# Antibody Fv mutations against a Pseudomonas syringae GntR family protein

The target is a GntR family transcriptional regulator/aminotransferase from the Pseudomonas syringae group, possibly a single domain of it.

Target sequence: MQSVQQRLISQQVKTQRSLLARGWKFDIAPQGGIFIWVYHPDLPDLQPFMNKLEQHKILLMPGSAFSVSRDYQRYARINCTHFSETVEEHFSV

Starting Fv, numbered sequentially along each chain: VH: EVKLVESGEGLVKPGGSLKLSCAASGFTVKKSVMSWVRQTPEKRLDWVAYINSYINVIYYADTVKGRFTISRDNARNTLYLQMSSLKSEDTAMYYCTRRWYSGSGQLKYVWGTGTTVTVSS VL: DIVMTQSQKFMSTSVGDRVSVTCKASQNVNDVVAWYQQKSGQSPKVVIYSASTRLSGVPDRFTGSGSGTDFTLTISNVQSEDLAEYFCHQSFYYPYTFGGGTKLEIK

A model of the two together, with the target as the first chain:
């Protein structure tokens, strides 16, 4: 029987593959779990992107919620279990 | 095939106005990331304006802010640069450009062939 | 604004040689640097992006290196068709900025 862990790893890989195809990059985050940290090389600030997602009822955790440093404003945290085909299309930037 | 064709070249006096067009084919400007870039007679490349239509971001270089307006016409699949209050330092070859990611995640670029703007008394 | 400085305005070389074009950013731009090639009478085209990633169709003799503030485009086994001007470009911060260019001449 496939474990819950194996299904979560599969979903994480699928999420990463979709984001890579759209130019997103990953930061090194704590291993394990359902979350990944992402940024896009050409976007110095993700707030306009986060605002666009909110219009479609999609909310991500912004990196700025974890630090006052402006370096984190280009990062966001994605919950891979919520990353569906309809969500992934909004990550074209 | 992705293709960009600029038009609207002109000779104008300082203080004048000109509108450049960039006709796009092979993609829709409504779902794109595009820029205007210019090359001066001294061969310096200056980024002029940027539009990211996925996230509704427009950004201008400080040297043109308030004088130039980037816009798009989705029905005609065309990008525009409206230039006003033109100065001699705006004399350049103007290119429109697009970047995108292929299905394999490879980054792609296209530049048009350019259109010339000359600002001279 | 981030100033991208190419201190070498002109470089002369011979077919078969190795040349390096350098670019220095006034602030850290991570690896978000591209190298453009412009041949006479043509629009610029990208040959390297993300500091070291070659665009599809660019010969293996073109390599990019560096991160942070110091970047290098190296052309090994230079060919006559490499006669061009080369520009670095950062897109890490608005406004995006170009280097002043380095013109490569083949003897």
């Amino acid at each position: 029987m496939q474990s819950v862990q194996q299904r979560l790893i599969s979903q994480q890989v699928k999420t990463q593959r979709s984001l890579l195809a759209r130019g997103w990059k990953f930061d090194i985050a704590p291993q394990g779990g359902i979350f990944i940290w992402v940024y896009h090389p050409d976007l110095p600030d993700l707030q306009p992107f986060m605002n666009k997602l909110e219009q479609h009822k999609i909310l991500l955790m912004p990196g700025s919620a974890f630090s006052v440093s402006r370096d984190y404003q280009r990062y966001a945290r994605i919950n891979c279990t919520h990353f569906s085909e309809t969500v992934e299309e909004h990550f074209s930037v | 095939e992705v293709k960009l064709v600029e038009s609207g070249e002109g000779l104008v006096k300082p203080g004048g106005s000109l509108k450049l067009s960039c006709a796009a084919s092979g993609f829709t400007v409504k779902k794109s990331v595009m820029s205007w870039v210019r090359q001066t007679p001294e061969k310096r490349l200056d980024w002029v304006a940027y539009i990211n239509s996925y996230i509704n971001v427009i950004y201008y270089a400080d040297t043109v802010k308030g004088r130039f307006t980037i816009s798009r016409d989705n029905a005609r699949n065309t990008l525009y640069l409206q230039m006003s209050s033109l100065k001699s330092e705006d004399t350049a070859m103007y290119y429109c450009t697009r970047r995108w990611y292929s299905g394999s995640g490879q980054l792609k670029y296209v530049w048009g062939t350019g259109t010339t703007v000359t600002v001279s008394s | 604004d981030i100033v991208m400085t190419q201190s070498q305005k002109f470089m002369s070389t011979s077919v078969g040689d190795r040349v390096s074009v350098t670019c220095k950013a006034s602030q850290n731009v991570n690896d978000v640097v591209a190298w453009y090639q412009q041949k006479s009478g043509q629009s610029p085209k990208v040959v390297i992006y993300s500091a070291s990633t070659r665009l599809s169709g660019v010969p293996d003799r073109f390599t990019g290196s560096g991160s942070g503030t110091d970047f290098t485009l190296t052309i090994s086994n230079v060919q006559s068709e490499d006669l061009a001007e080369y520009f670095c470009h950062q897109s890490f911060y608005y406004p995006y900025t170009f280097g002043g260019g380095t013109k490569l001449e083949i003897k």

All structures and effects described here are computed predictions, untested by experiment.

## VH R99N

VH Arg99, in CDR-H3, formed a salt bridge with target Asp42 and hydrogen-bonded to the target's Val93 backbone. For the R99N mutant, we'd expect binding far weaker than that of the reference, here the starting Fv. No reliable binding mode emerged. Asparagine, short and neutral, probably could not replace arginine's reach and charge.

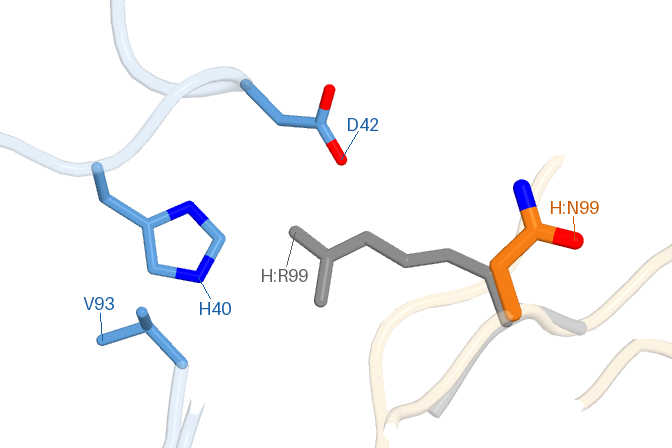
VH R99N overlaid on the reference pose near target His40, Asp42 and Val93, with the old side chain gray, the new one orange and target residues blue. Only one of the repeated predictions is pictured each time, with dashes for its possible hydrogen bonds; the text follows the consensus of the predictions, so the two can differ.

## VH V33L and Y101V

VH Val33 grazed target Val93, while VH Tyr101 lay against target Arg22, Gly23 and His40. Grafting V33L and Y101V onto the reference greatly loosened its predicted grip. The mutant could not be placed with confidence. Losing the broad aromatic ring was a plausible cause, though the leucine may have contributed.

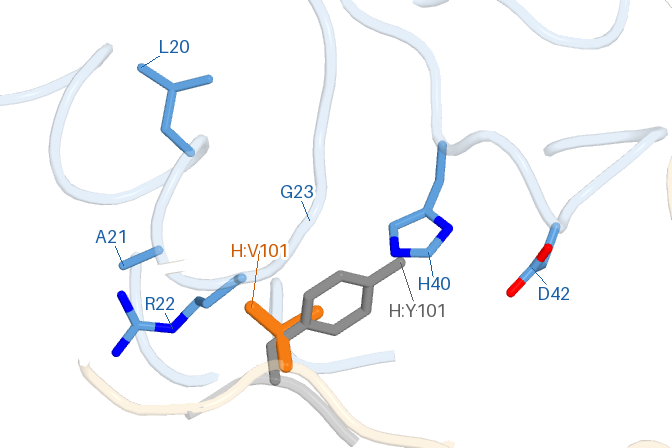
VH Y101V overlaid on the reference pose near target Arg22, Gly23 and His40.

## VL S91T and Y96H

In CDR-L3, Ser91 hydrogen-bonded to target Asp42, and Tyr96 to that residue's backbone. Bearing S91T and Y96H, the Fv was predicted to bind more strongly, and it became the reference.

Both bonds disappeared, as did VH Arg99's packing against Asp42, but VL Asn30 gained a hydrogen bond to target Tyr39 and VL Tyr94 one to the Asp42 backbone. The benefit may have come from neighbours resettling, and neither mutation could be credited alone.

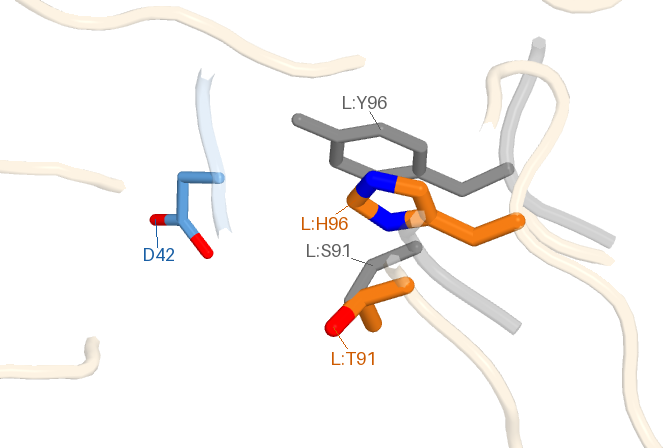
VL S91T and Y96H beside target Asp42.

## VH N56D and S102E

VH Asn56, in CDR-H2, had no persistent contact, and VH Ser102 only brushed target Ala21. Judged against the reference, N56D with S102E conferred improved binding in the model, and both were carried forward.

Asp56 formed a salt bridge with the target's helical Lys52, while Glu102 found no lasting partner. VL Thr91 settled against target Asp42, and VL Tyr94 lost its backbone bond. The new charge pair was the likeliest explanation, although it was not isolated.

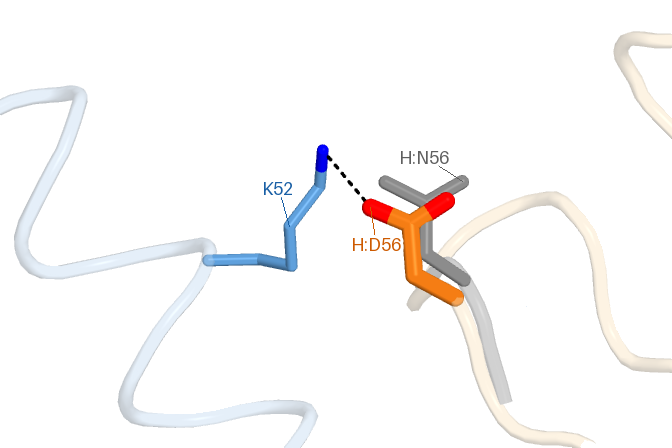
VH N56D beside target Lys52.

## VH G105A

VH Gly105, in CDR-H3, lightly touched target Leu20 and Ala21. What G105A did was reduce predicted binding. Alanine rested against Ala21, so the added contact did not explain the loss. The loop may depend on glycine's backbone freedom.

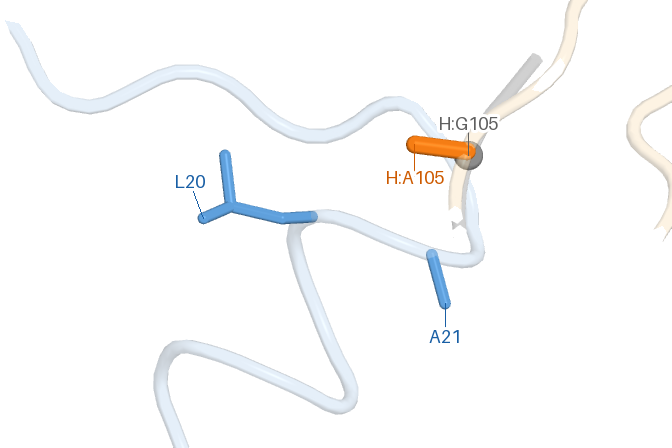
VH G105A beside target Leu20 and Ala21.

## VH D56A and Y101I

VH Asp56 paired with target Lys52, and VH Tyr101 covered target Arg22, Gly23 and His40. With D56A and Y101I, the Fv was expected to grip far worse. It had no dependable docked arrangement. Removing the charge, replacing the flat ring with a branched chain, or both could have been responsible.

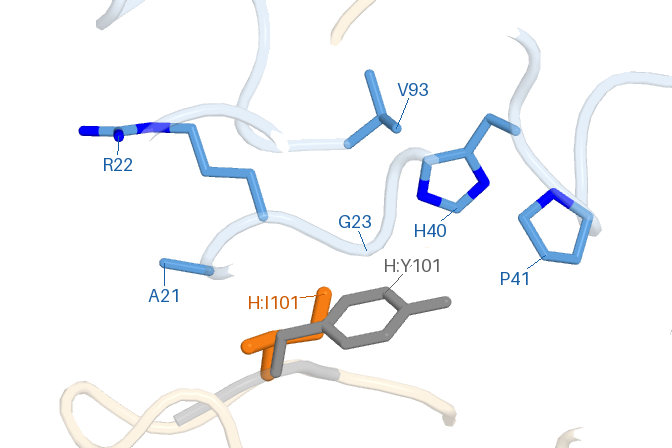
VH Y101I near target Arg22, Gly23 and His40.

## VH Y101A

This mutant changed only VH Tyr101, the ring against target Arg22, Gly23 and His40. For Y101A, we'd expect much weaker binding than the reference's. No convincing complex formed. Trimming this side chain was enough by itself, suggesting that it anchored CDR-H3.

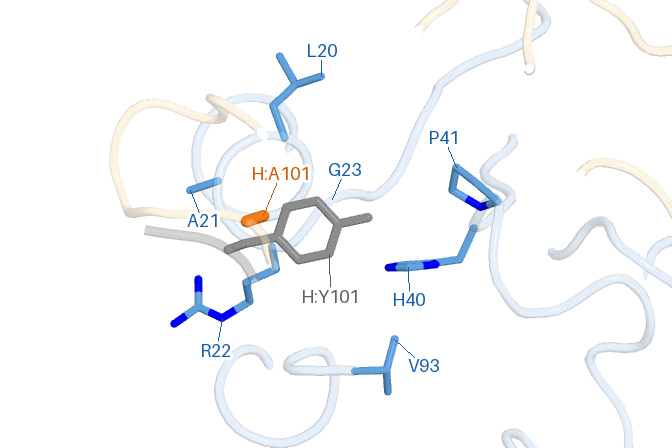
VH Y101A near target Arg22, Gly23 and His40.

## VH V33I and Y101W

VH Val33 skimmed target Asp42 and Val93, and VH Tyr101 occupied its usual patch. Introducing V33I and Y101W sharply loosened the modelled grip.

Ile33 pressed against Asp42. Trp101 kept Gly23 and His40 and hydrogen-bonded to Asp42, but lost Arg22. VH Arg99 also lost its bond to the Val93 backbone. The extra bulk from either mutation may have disturbed the fit around Asp42.

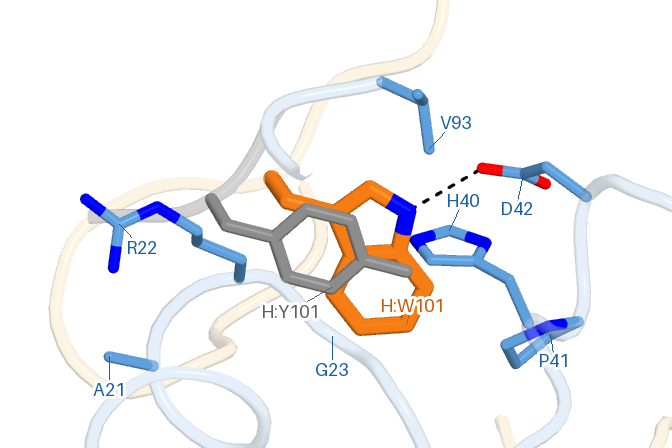
VH Y101W near target Arg22, Gly23, His40 and Asp42.

## VH Y101H and VL N30W

VH Tyr101 met target Arg22, Gly23 and His40, while VL Asn30, in CDR-L1, made glancing contact with target Asp27, Tyr39 and Tyr75. Bearing Y101H and N30W, the Fv was predicted to bind much less strongly. Its placement was uncertain. Histidine offers a smaller ring, and tryptophan may have crowded a site suited to a small polar residue.

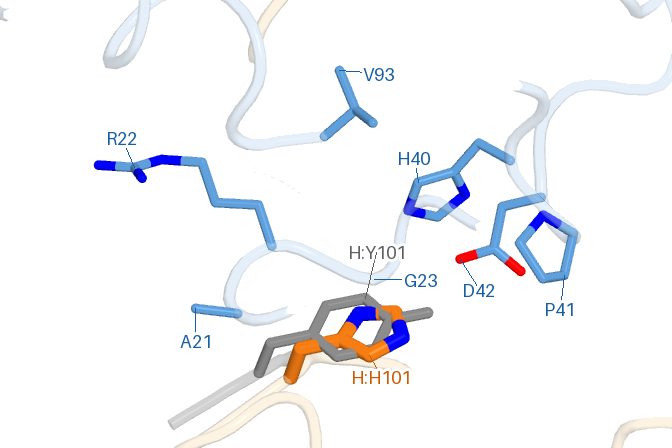
VH Y101H near target Arg22, Gly23 and His40.

## VL Y94L

VL Tyr94, in CDR-L3, rested on target Pro44. Judged against the reference, Y94L conferred improved predicted binding, and the mutant took its place.

Leucine kept the Pro44 contact, while VL Thr91 stopped packing against target Asp42. No new interaction accounted for the gain, but a compact hydrophobic side chain may fit the proline ring more comfortably.

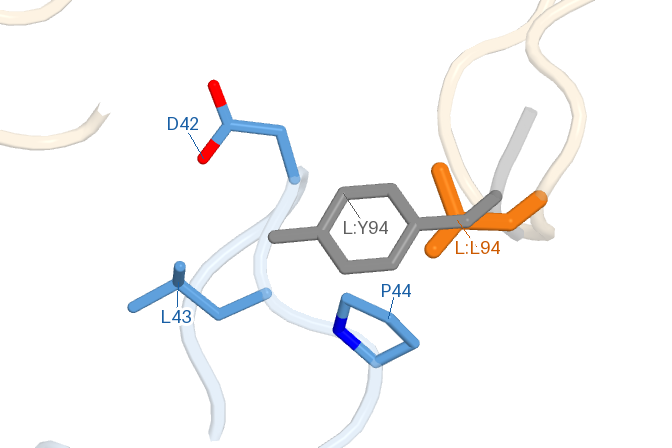
VL Y94L beside target Asp42, Leu43 and Pro44.

## VH Y54H and VL H96Y

VH Tyr54, in CDR-H2, lay against target Ser92 and Val93, and VL His96 grazed target Asp42. What Y54H and the H96Y reversion did was cut computed binding substantially.

His54 kept those contacts and bonded to the Ser92 backbone, while Tyr96 regained its bond to the Asp42 backbone. However, VH Tyr50 lost its hydrogen bond and packing with Asp42, and VH Ile55 lost target Leu43. Those losses apparently outweighed the new bonds, though either mutation could have caused them.

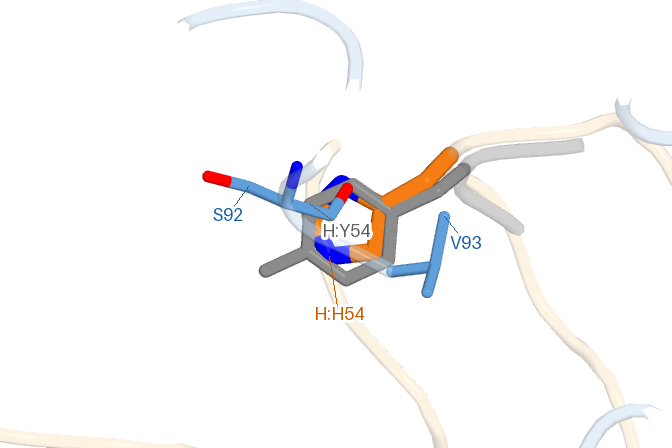
VH Y54H beside target Ser92 and Val93.

## VL Y93H

VL Tyr93 hydrogen-bonded to target Asp71. With Y93H, the Fv was predicted to grip about the same, so the reference was retained. Histidine made no lasting contact, which suggested that the bond contributed little.

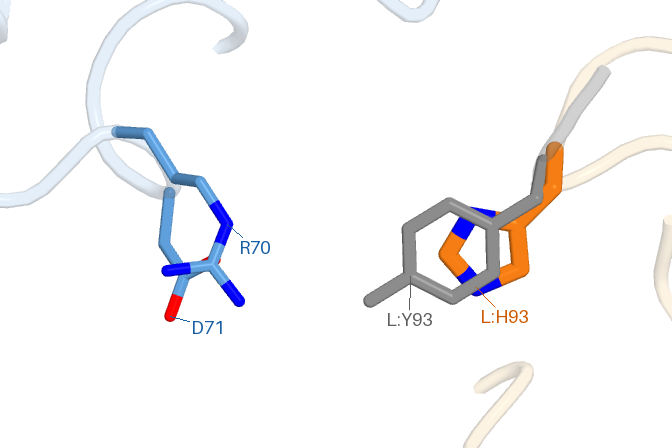
VL Y93H beside target Arg70 and Asp71.

## VH I55L and Y101F

VH Ile55 sat against target Leu43 and Phe49, and VH Tyr101 against target Arg22, Gly23 and His40. For the I55L and Y101F mutant, we'd expect far weaker binding.

Leu55 added contacts with target Lys52 and Val93, but VH Asp56 lost its salt bridge and VH Tyr50 its bond to Asp42. Phe101 retained only Gly23. The tyrosine hydroxyl may help seat the ring, or leucine may have shifted CDR-H2.

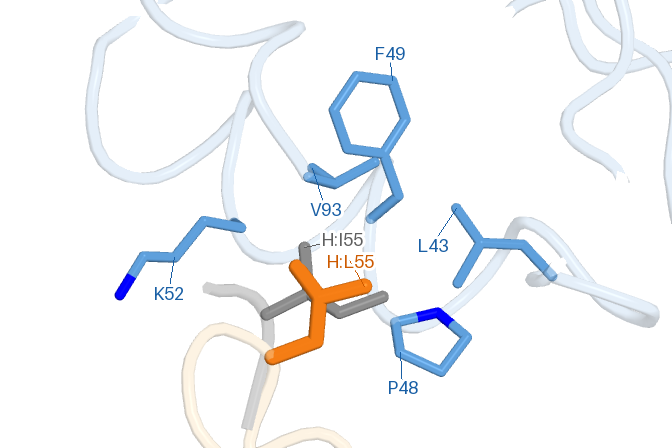
VH I55L among target Leu43, Pro48, Phe49, Lys52 and Val93.

## VH N52R

VH Asn52 made slight contact with target Leu43 and Val93. Grafting N52R onto the reference severely weakened its predicted hold. The model found no trustworthy orientation. A long, charged side chain probably could not fit beside these hydrophobic residues, even with target Asp42 nearby.

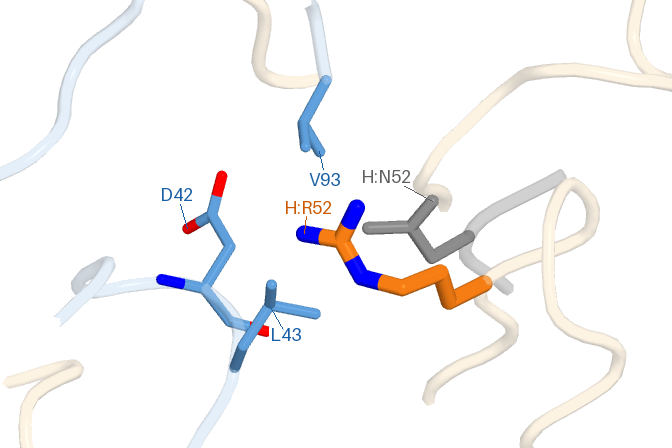
VH N52R near target Asp42, Leu43 and Val93.

## VH G105E and VL L94Y

VH Gly105 brushed target Leu20 and Ala21, and VL Leu94 rested on target Pro44. Bearing G105E and L94Y, the Fv bound less strongly in the prediction.

Glu105 had no stable partner, while Tyr94 kept Pro44 and bonded to the Asp42 backbone. The result agreed with the earlier single mutants, which favored glycine and leucine, so both changes may have cost something.

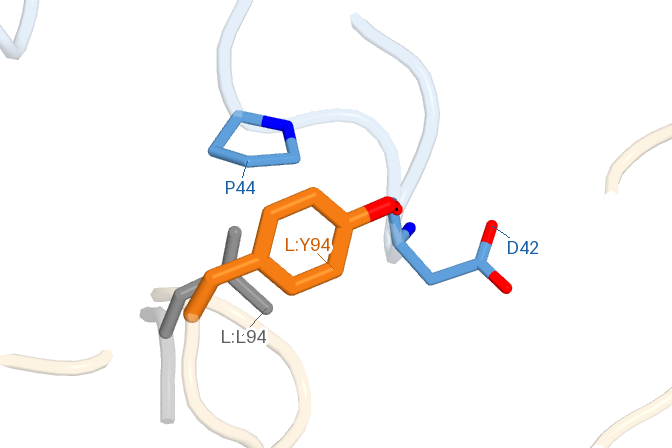
VL L94Y beside target Asp42 and Pro44.

## VH Y54S

VH Tyr54 covered target Ser92 and Val93. Judged against the reference, Y54S conferred greatly diminished predicted binding.

Serine scarcely reached either residue. As in the Y54H mutant, VH Tyr50 lost its packing and side-chain bond with target Asp42, though here it bonded to the backbone, and VH Ile55 lost target Leu43. The large ring probably helped position the rest of CDR-H2.

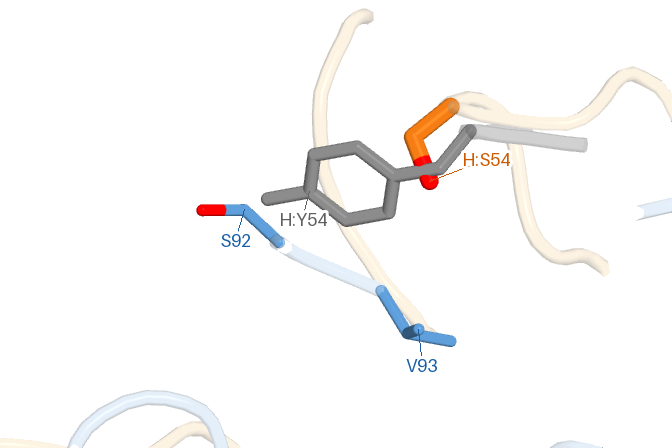
VH Y54S beside target Ser92 and Val93.

## VH Y101H and VL L94W

VH Tyr101 contacted target Arg22, Gly23 and His40, and VL Leu94 contacted target Pro44. What Y101H with L94W did was lower the expected binding.

His101 kept Arg22 and Gly23 but lost His40, and Trp94 stayed on Pro44. Incomplete coverage by histidine or excess bulk from tryptophan could explain the decline. It was milder than with Y101H and N30W, hinting that N30W had done harm of its own.

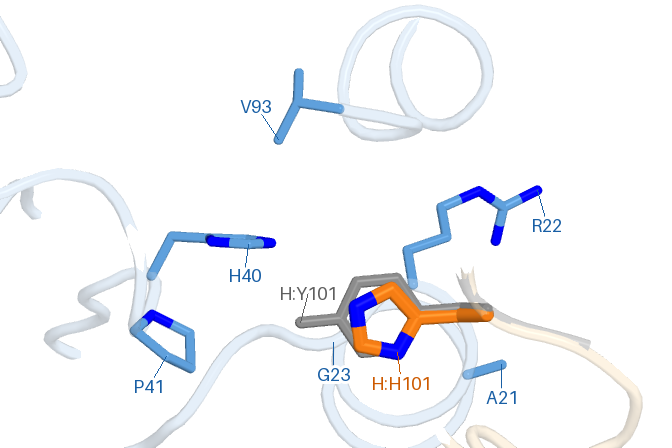
VH Y101H near target Arg22, Gly23 and His40.

## VL Y93K

VL Tyr93 again started with its hydrogen bond to target Asp71. With Y93K, the Fv gripped worse in the model. Lysine formed no salt bridge or other lasting contact. Since histidine had lost the same bond without penalty, the cost more likely came from losing a ring or placing positive charge near target Arg70.

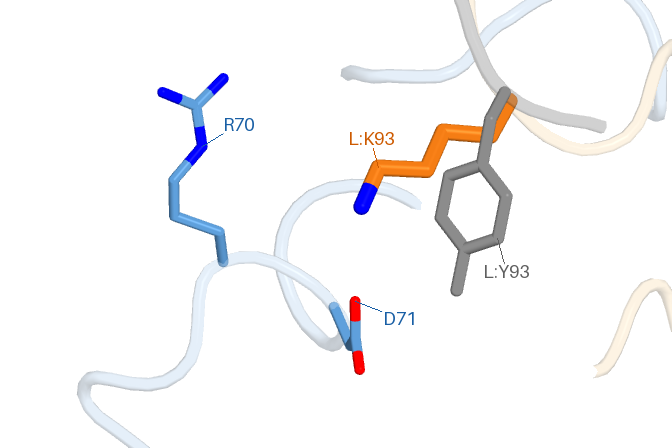
VL Y93K beside target Arg70 and Asp71.

## The resulting Fv and the target's preferences

The best design carried VH N56D and S102E with VL S91T, Y94L and Y96H. It was predicted to bind far better than the starting Fv, with a confidently modelled interface.

Final sequence: VH: EVKLVESGEGLVKPGGSLKLSCAASGFTVKKSVMSWVRQTPEKRLDWVAYINSYIDVIYYADTVKGRFTISRDNARNTLYLQMSSLKSEDTAMYYCTRRWYEGSGQLKYVWGTGTTVTVSS VL: DIVMTQSQKFMSTSVGDRVSVTCKASQNVNDVVAWYQQKSGQSPKVVIYSASTRLSGVPDRFTGSGSGTDFTLTISNVQSEDLAEYFCHQTFYLPHTFGGGTKLEIK

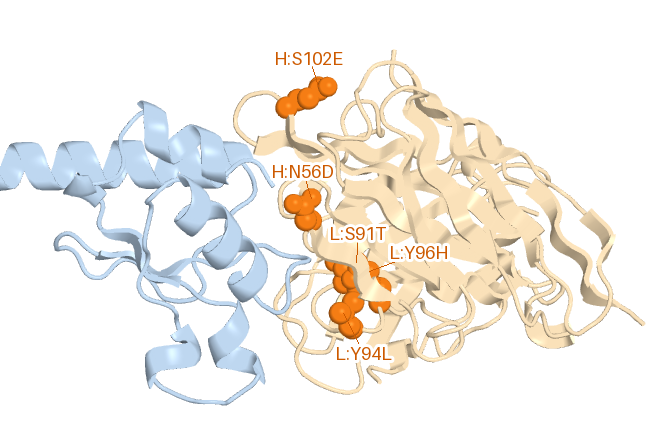
The final complex, with the target pale blue, the Fv pale orange and side chains that differ from the start as orange spheres.

The predictions favor a binder built around the target's His40 to Pro44 loop. Asp42 wants a long, positive side chain at VH Arg99, and also accepts a hydrogen bond from VH Tyr50. Tyrosine is favored at VH 101, against Arg22, Gly23 and His40, and at VH 54, against Ser92 and Val93. Every mutant that replaced either fared worse, though many carried a second mutation.

Around this core, the models favor leucine at VL 94 on Pro44, hydrophobic VH Ile55 against Leu43 and Phe49, and acidic VH Asp56 facing Lys52. VL Asp31 similarly pairs with Lys25, and small, polar VL Asn30 bonds to Asp27 and Tyr39. VL 93 accepts tyrosine or histidine.

The predictions argue against arginine at VH 52, lysine at VL 93 and replacing VH Gly105. They also discourage adding bulk or hydrogen bonds near Asp42 at the expense of the contacts already holding it.